The target was a phage gp6-like head-tail connector protein from Fulvimarina.

Target sequence: MVAIDLGRTVSPVGLAEAKAWARIERGDEDEVLALLLGAASEAAESELGLAFGPRAFRLVMDEAPPDGWIAAPKRPVVSVDGVLAYDRRGEETSFDPRIHAAIAPDRASIRLSRAVFAAGANGIDVTVTAGLASEEVPAEVKQAILIAASAWFEMRLAVADGGVHTMPAEARRLLRPSRRVRL

Starting minibinder sequence: MLFENVDDIAEYLKEKHGYTDEEALELVFKQMDSDELEELFEFLDDAEDEEEAEEFVEDIIEELK

This is the structural model for those sequences.
């Protein structure tokens, strides 16, 4: 299975908020701080398996999973938006996601009907929307992002810029309650 | 209840029959393996009222057990 992020991370912490938190009054390094907020947000997404900002993901698979469950690349799955199956000749059939897809209660996986898999001898293409609005992101996750971005911002003065994407231990502890459960 | 998708059926099972999340999901999975899935939603879309829709769902659930 291949998962394609059709959008991008939306930092749940704004530049002005980060500047206030870190007590940065200057504007001449705003682009650097914004990049570090983005990097910290992406690192938190990767650590948690969450998407910040609801966005589309495309799931492409050749065969049905043995247990029938398809893991979403990011949680929470909000909706299944499209289900396409391709037969042996490459002919496309579109399935109504309303009746042919179910979302697991933990919103980390989906299920497709048997008819989809039966029609998908040459592959299945699913589009889902997954992610949290900024107001839905837990406060401790936002704080972890701030801690990480601020630490990396400070380190740019003393160390080469290229090696700063490791999540600090304090930030990682704040992420733990939101950590994704994996099969 | 109006049933717009298979997830609404899972919610109905939890509310009306006291199913856990896993029990409701197991039955929804059996439904999604059914040859009659499309026909079920044709009946649900055509139901006159909530009581009739619930009767259709109860009949299919019984058949899947």
């Amino acid at each position: 299975m291949v998962a394609i992020d059709l959008g991008r991370t939306v930092s749940p912490v704004g530049l002005a908020e980060a500047k206030a938190w870190a007590r940065i009054e200057r504007g001449d390094e705003d682009e650097v701080l914004a990049l570090l907020l983005g990097a910290a947000s992406e690192a938190a997404e990767s650590e948690l398996g969450l998407a910040f900002g609801p966005r589309a993901f495309r799931l492409v698979m050749d065969e049905a999973p043995p247990d029938g469950w398809i893991a979403a690349p990011k949680r929470p799955v909000v909706s299944v938006d499209g289900v396409l199956a391709y037969d042996r000749r490459g002919e496309e059939t579109s399935f109504d996601p309303r009746i042919h897809a179910a979302i697991a209660p933990d919103r980390a996986s989906i299920r497709l009907s048997r008819a989809v898999f039966a029609a998908g001898a040459n592959g299945i293409d699913v589009t889902v929307t997954a992610g949290l609005a900024s107001e839905e992101v837990p406060a401790e996750v936002k704080q972890a992002i701030l801690i990480a971005a601020s630490a990396w911002f400070e380190m740019r003065l003393a160390v080469a810029d290229g090696g700063v994407h490791t999540m600090p231990a304090e930030a990682r502890r704040l992420l733990r309650p939101s950590r994704r459960v994996r099969l | 209840m109006l049933f717009e998708n298979v997830d609404d059926i899972a919610e109905y099972l939890k509310e009306k029959h006291g199913y856990t999340d896993e029990e409701a999901l197991e039955l929804v999975f059996k439904q999604m393996d059914s040859d009659e899935l499309e026909e079920l939603f044709e009946f649900l879309d055509d139901a006159e009222d909530e009581e009739e829709a619930e009767e259709f769902v109860e009949d299919i659930i019984e058949e899947l057990k």

All structures and binding changes below came from a computational model judging predicted interfaces, and none was measured.

The first variant carried E38Y, in the binder's third helix. Glu38 had rested against the target's Ile99 and His100 and hydrogen-bonded to the histidine. Here E38Y lowered predicted binding. The model could not place the variant reliably, so its contacts were unknown, though a bulky ring may have been a poor substitute for the carboxylate beside His100. The starting design remained the parent sequence.

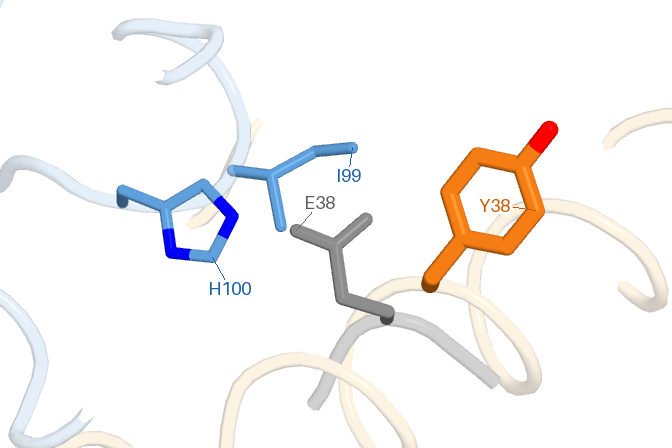
E38Y beside target Ile99 and His100, with the old side chain in gray, the new one in orange and the target's residues in blue. Dashes in these pictures mark polar contacts in a single prediction; the text follows the consensus of the predictions, so the two can differ.

F29W+E38Y paired the same mutation with one in the second helix, where Phe29 had touched the target's Arg111. Once both were in the sequence, predicted affinity was about unchanged. The binder shifted, and Trp29 lay across target residues His100 to Ala102 and Arg111 to Ser113, with a hydrogen bond to the Ile99 backbone. Tyr38 touched only Ile99. Since E38Y alone had been harmful, the tryptophan's broad contact probably offset it. Neither mutation was kept.

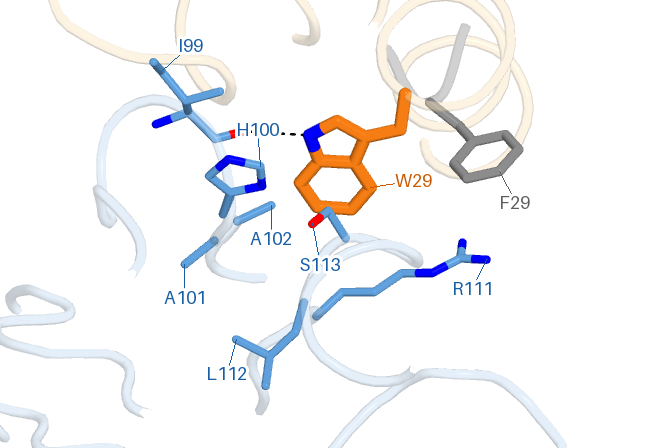
F29W among target Ile99 to Ala102 and Arg111 to Ser113, with the old binder laid onto the new pose.

N5H+F41D changed Asn5, which had leaned on the target's Arg98 from the binder's opening loop, and Phe41, which had covered the target's Ile99 from the third helix. The variant's modelled grip on the target was looser than before, and it was dropped. No dependable pose emerged. Putting a charge against a hydrophobic isoleucine was a plausible cost, but the two mutations were not separated.

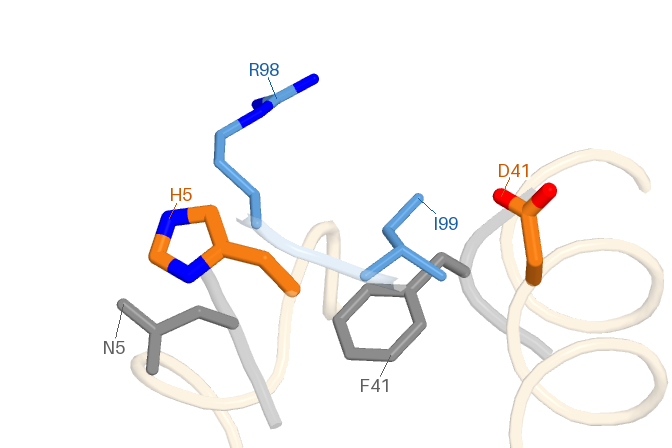
N5H and F41D near target Arg98 and Ile99.

K30E reversed the charge of a second-helix residue that had made no lasting contact with the target. Engineered into the parent sequence, it tightened predicted binding. Glu30 formed a salt bridge with the target's Arg111 and a backbone hydrogen bond to Arg114. The pose shifted, so that binder Glu22 also paired with Arg111 and Phe29 reached the target's His100 and Ala101, which binder Met32 left. An acid probably suited this arginine-bearing surface better than a lysine did. K30E was carried forward.

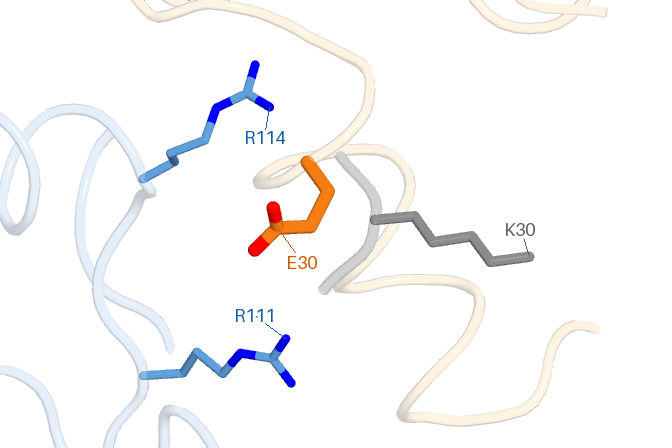
K30E with target Arg111 and Arg114.

K14M+E26D altered the first and second helices at positions where neither residue had steadily touched the target. Here the pair raised predicted binding. Met14 stayed out of the interface, Asp26 just grazed the target's Arg111, and binder Leu25 gained contact with that arginine. These small differences did not clearly explain the gain or show which mutation produced it. Both joined the parent sequence.

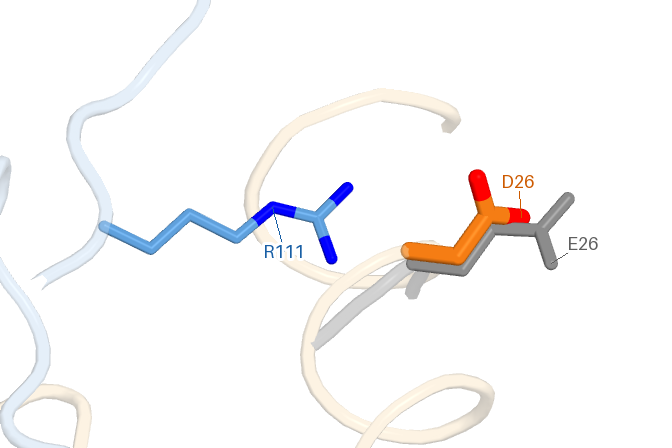
E26D near target Arg111.

In V6L+E30P, the first mutation replaced Val6, a first-helix residue that had nestled against the target's Ile99 and Ala102 and made a backbone-to-backbone hydrogen bond with Arg98. The second removed Glu30, with its links to target Arg111 and Arg114. Once these were in the sequence, predicted affinity was much lower, and the binder's position was uncertain. Leucine may have crowded the valine's site, while proline removed the charge and could have distorted the helix. The parent sequence stood.

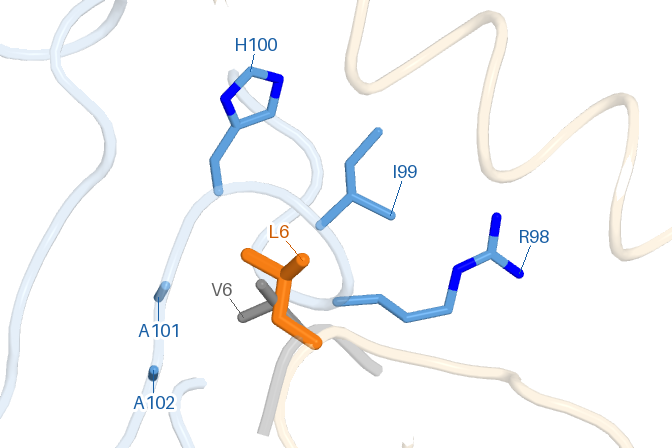
V6L beside target Arg98 to Ala102.

F29I+F41Y changed two aromatic residues. Phe29 by then spanned the target's His100 to Ala102 and Arg111 to Ser113, and Phe41 still lay on Ile99. This variant's computed grip was far looser than before, and it was discarded. With no trustworthy structure, the cause could only be inferred: isoleucine may have been unable to cover the patch as a flat ring did, although the new hydroxyl at position 41 could also have contributed.

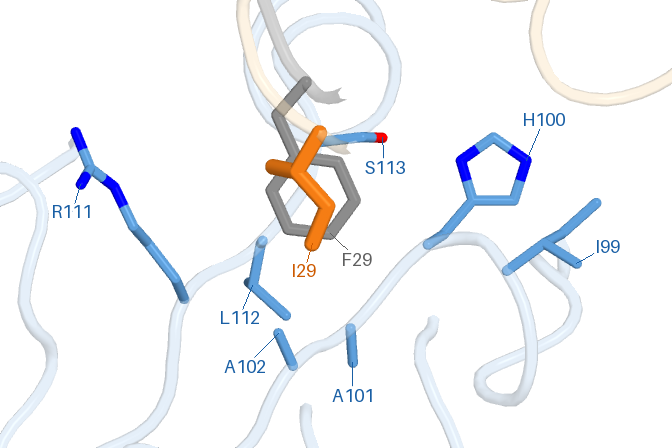
F29I among target Ile99 to Ala102 and Arg111 to Ser113.

D7I+L25R replaced Asp7, which had touched the target's Ala102 and hydrogen-bonded to the Ile103 backbone from the first helix, and Leu25, which had sat against target Trp69, Ala102 and Arg111 from the second. Engineered into the parent sequence, the mutations greatly loosened predicted binding and were not kept. The model found no convincing arrangement. Isoleucine had no side-chain group for hydrogen bonding, and arginine brought a positive charge toward Arg111, so either could have been responsible.

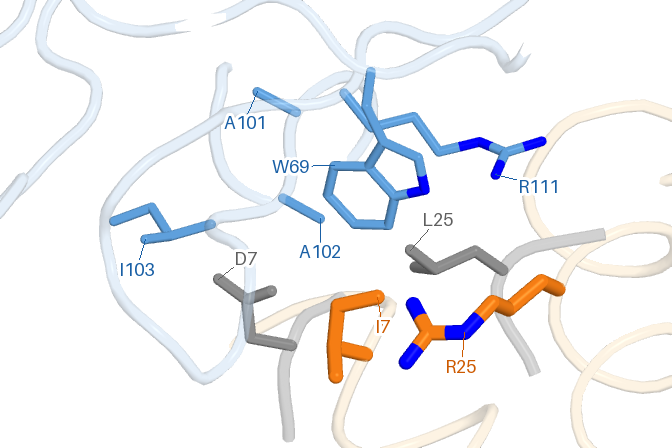
D7I and L25R with target Trp69, Ala101 to Ile103 and Arg111.

E4T fell in the opening loop, where Glu4 had made a backbone hydrogen bond to the target's Arg98. Here the mutation kept predicted binding about steady. Thr4 made the same bond, and binder Glu38 gained contact with target His100. A bond made through the main chain presumably depended little on the side chain. Glu4 was retained.

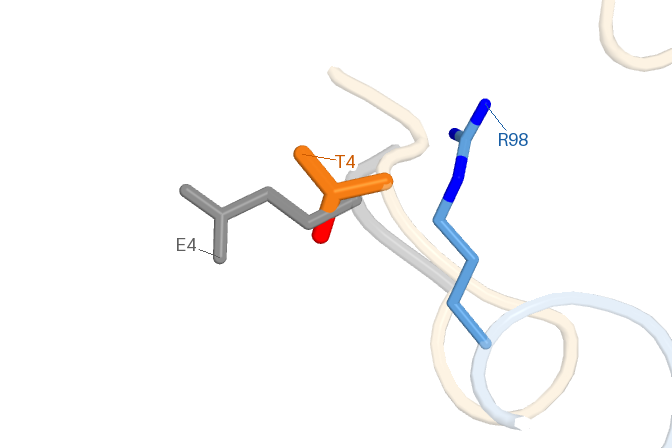
E4T beside target Arg98.

D7N exchanged an acid for its amide at the position touching target Ala102 and bonding to the Ile103 backbone. Once D7N was in the sequence, predicted affinity was higher. Asn7 kept both interactions, so the contacts alone did not explain the change. A neutral amide, able to donate as well as accept hydrogen bonds, may have suited the edge of the target's strand better than a charge. This variant became the parent sequence.

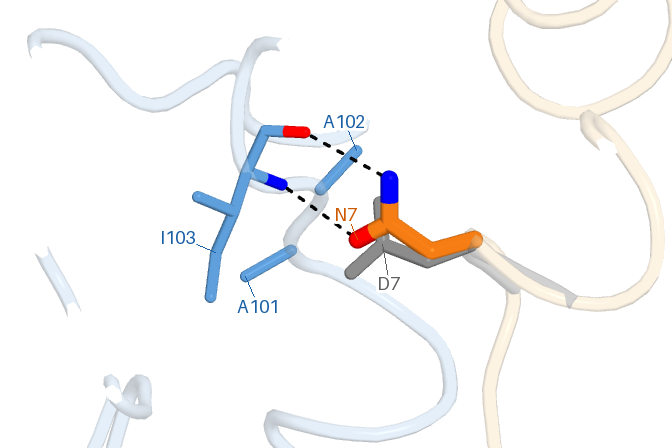
D7N against target Ala101 to Ile103.

N7M then put a longer, nonpolar side chain in place of that asparagine, with its hold on target Ala102 and Ile103. The variant's predicted grip was much looser than before. Met7 only brushed Ala102 and made no bond to Ile103. Binder Val6 and Leu25 also lost Ala102, and Asp26 lost the salt bridge it had by then formed with target Arg111. A short polar side chain at position 7 seemed to help seat the surrounding interface, and Asn7 stayed.

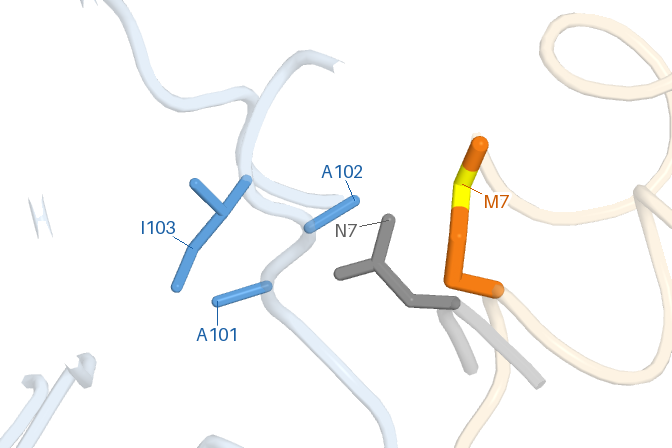
N7M against target Ala101 to Ile103.

V6Y placed a large ring where valine had fitted against the target's Ile99 and Ala102 and bonded through its backbone to Arg98. Engineered into the parent sequence, it sharply loosened modelled binding. Tyr6 kept the backbone bond but neither side-chain contact. Binder Leu25 came away from target Ala102 and Arg111, and Glu38 lost its hydrogen bond to target His100. The ring was probably too big for the site, and the variant was set aside.

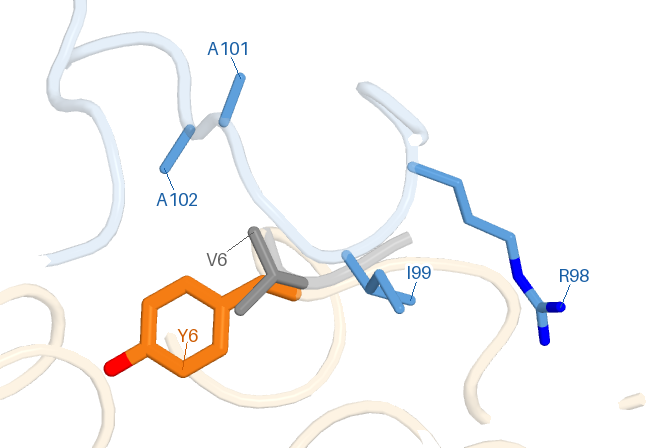
V6Y near target Arg98, Ile99, Ala101 and Ala102.

V6L+D26R changed the same valine, next to target Arg98, Ile99 and Ala102, along with the aspartate paired with target Arg111. Here the mutations lowered predicted binding substantially and were rejected. The pose was too uncertain to read. Arg26 would be expected to repel its former partner, but crowding by Leu6 was also possible.

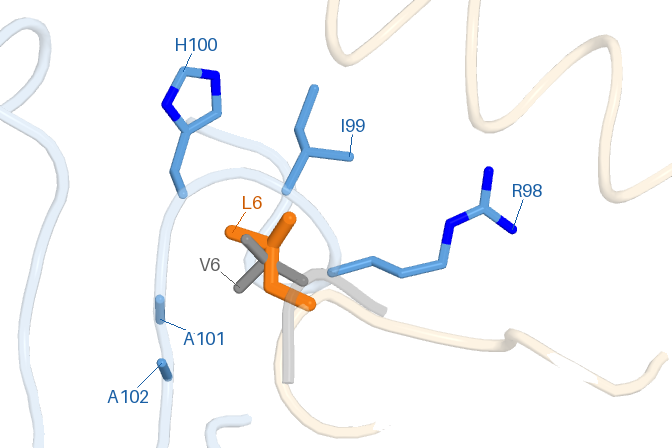
V6L beside target Arg98 to Ala102.

D21F+D33E replaced Asp21, which had touched the target's Pro105 from the second helix, and Asp33, a loop residue that no longer had a steady partner. Once the pair was in the sequence, predicted affinity was higher. Phe21 spread over target Trp69, Ala104 and Pro105, and Glu33 formed a salt bridge with target Arg114. The ring likely suited that nonpolar patch, and the longer acid likely reached the arginine more easily, though their shares of the gain were unknown. Both were carried forward.

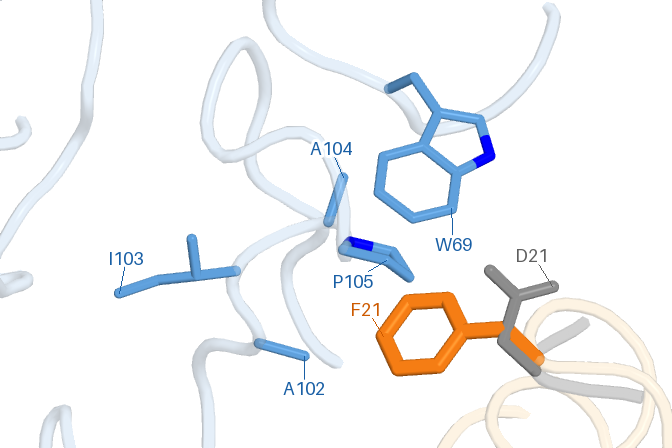
D21F with target Trp69 and Ala102 to Pro105.

F21L+F29Y changed the ring on target Trp69, Ala104 and Pro105 and the ring spanning target His100 to Ala102 and Arg111 to Ser113. The variant's computed grip was about as tight as before. Leu21 kept Trp69 and Pro105 but lost Ala104. Tyr29 traded its packing against Ala101 and Ala102 for hydrogen bonds to the backbone of Ile99, His100 and Ala101, and binder Glu30 gained a salt bridge with target Arg114. Gains and losses may have cancelled, and the parent sequence was unchanged.

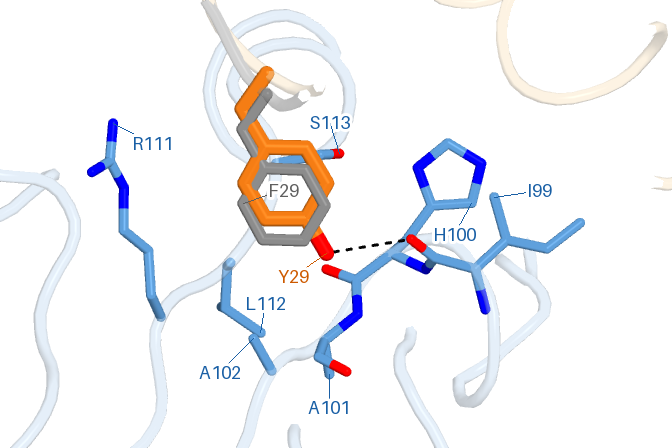
F29Y among target Ile99 to Ala102 and Arg111 to Ser113.

L37M+D45E lay in the third helix, where Leu37 had touched the target's Ile99 and Asp45 had formed a salt bridge with Arg98. Engineered into the parent sequence, the mutations loosened predicted binding. Met37 still met Ile99, but Glu45 found no stable partner. Binder Glu4 also lost its bond to Arg98, and Glu38 left target His100. Weaker anchoring at those two target residues was a likely cause, though neither mutation was tested alone. Both were dropped.

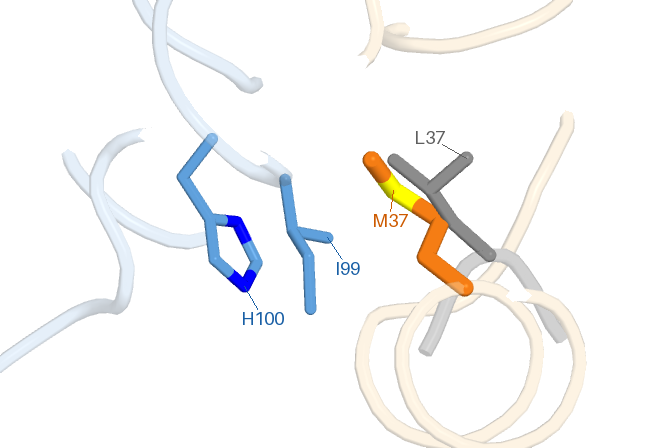
L37M near target Ile99 and His100.

V6L+F21M replaced the valine beside target Arg98, Ile99 and Ala102 and the phenylalanine over target Trp69, Ala104 and Pro105. Here the pair lowered predicted binding by a wide margin and was not adopted. Leu6 kept only the backbone bond to Arg98, and Met21 lost Ala104. Binder Leu37 and Glu38 also lost their hold on target Ile99 and His100, respectively. Because Leu21 had lost Ala104 in a variant that fared no worse than its parent, and Leu6 shed the same contacts as Tyr6, suspicion fell mainly on V6L, although it was never isolated.

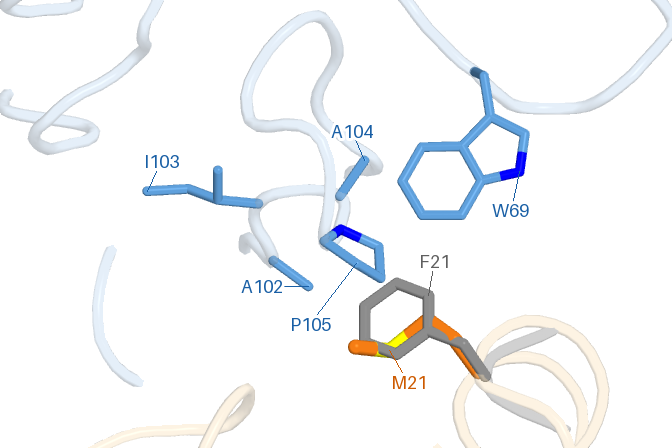
F21M with target Trp69 and Ala102 to Pro105.

The best design was therefore the D21F+D33E variant, which differed from the start by D7N+K14M+D21F+E26D+K30E+D33E. It was predicted to bind far better than the starting design, with a confidently modelled interface.

Final sequence: MLFENVNDIAEYLMEKHGYTFEEALDLVFEQMESDELEELFEFLDDAEDEEEAEEFVEDIIEELK

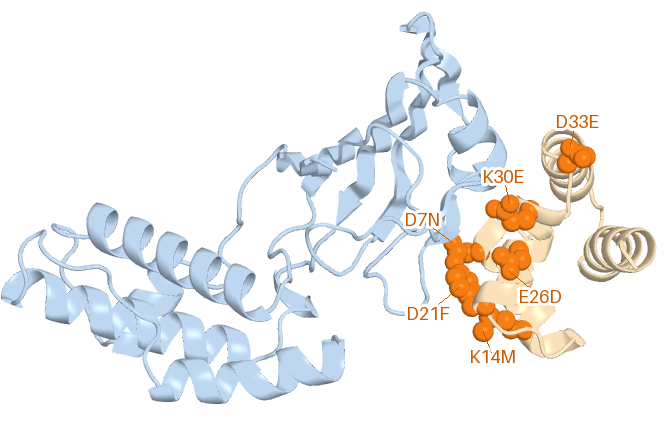
The whole final complex, with the target in pale blue, the binder in pale orange and the side chains that differ from the start as orange spheres.

The predictions favored a binder that met the target's Arg98 to Ile103 stretch with compact side chains: valine at position 6 against Ile99 and Ala102, and asparagine at position 7 bonding to the Ile103 backbone. They favored an aromatic ring at position 29, between the target's His100 to Ala102 and Arg111 to Ser113 segments, and hydrophobic residues at positions 21 and 25 near target Trp69. Binder Leu37 and Phe41 covered target Ile99, while Glu38 bonded to His100. Around this core, the best model matched the target's arginines with acids: Glu22, Asp26 and Glu30 for Arg111, Glu33 for Arg114, and Asp45 for Arg98.

The clearest things to avoid, by these predictions, were a large ring at position 6, a long nonpolar residue at position 7, and tyrosine at position 38 without a compensating change. Evidence from paired mutations also argued, less directly, against leucine at 6, positive charges facing Arg111, proline at 30, removing the ring at 29, a charge at 41 and a longer acid at 45.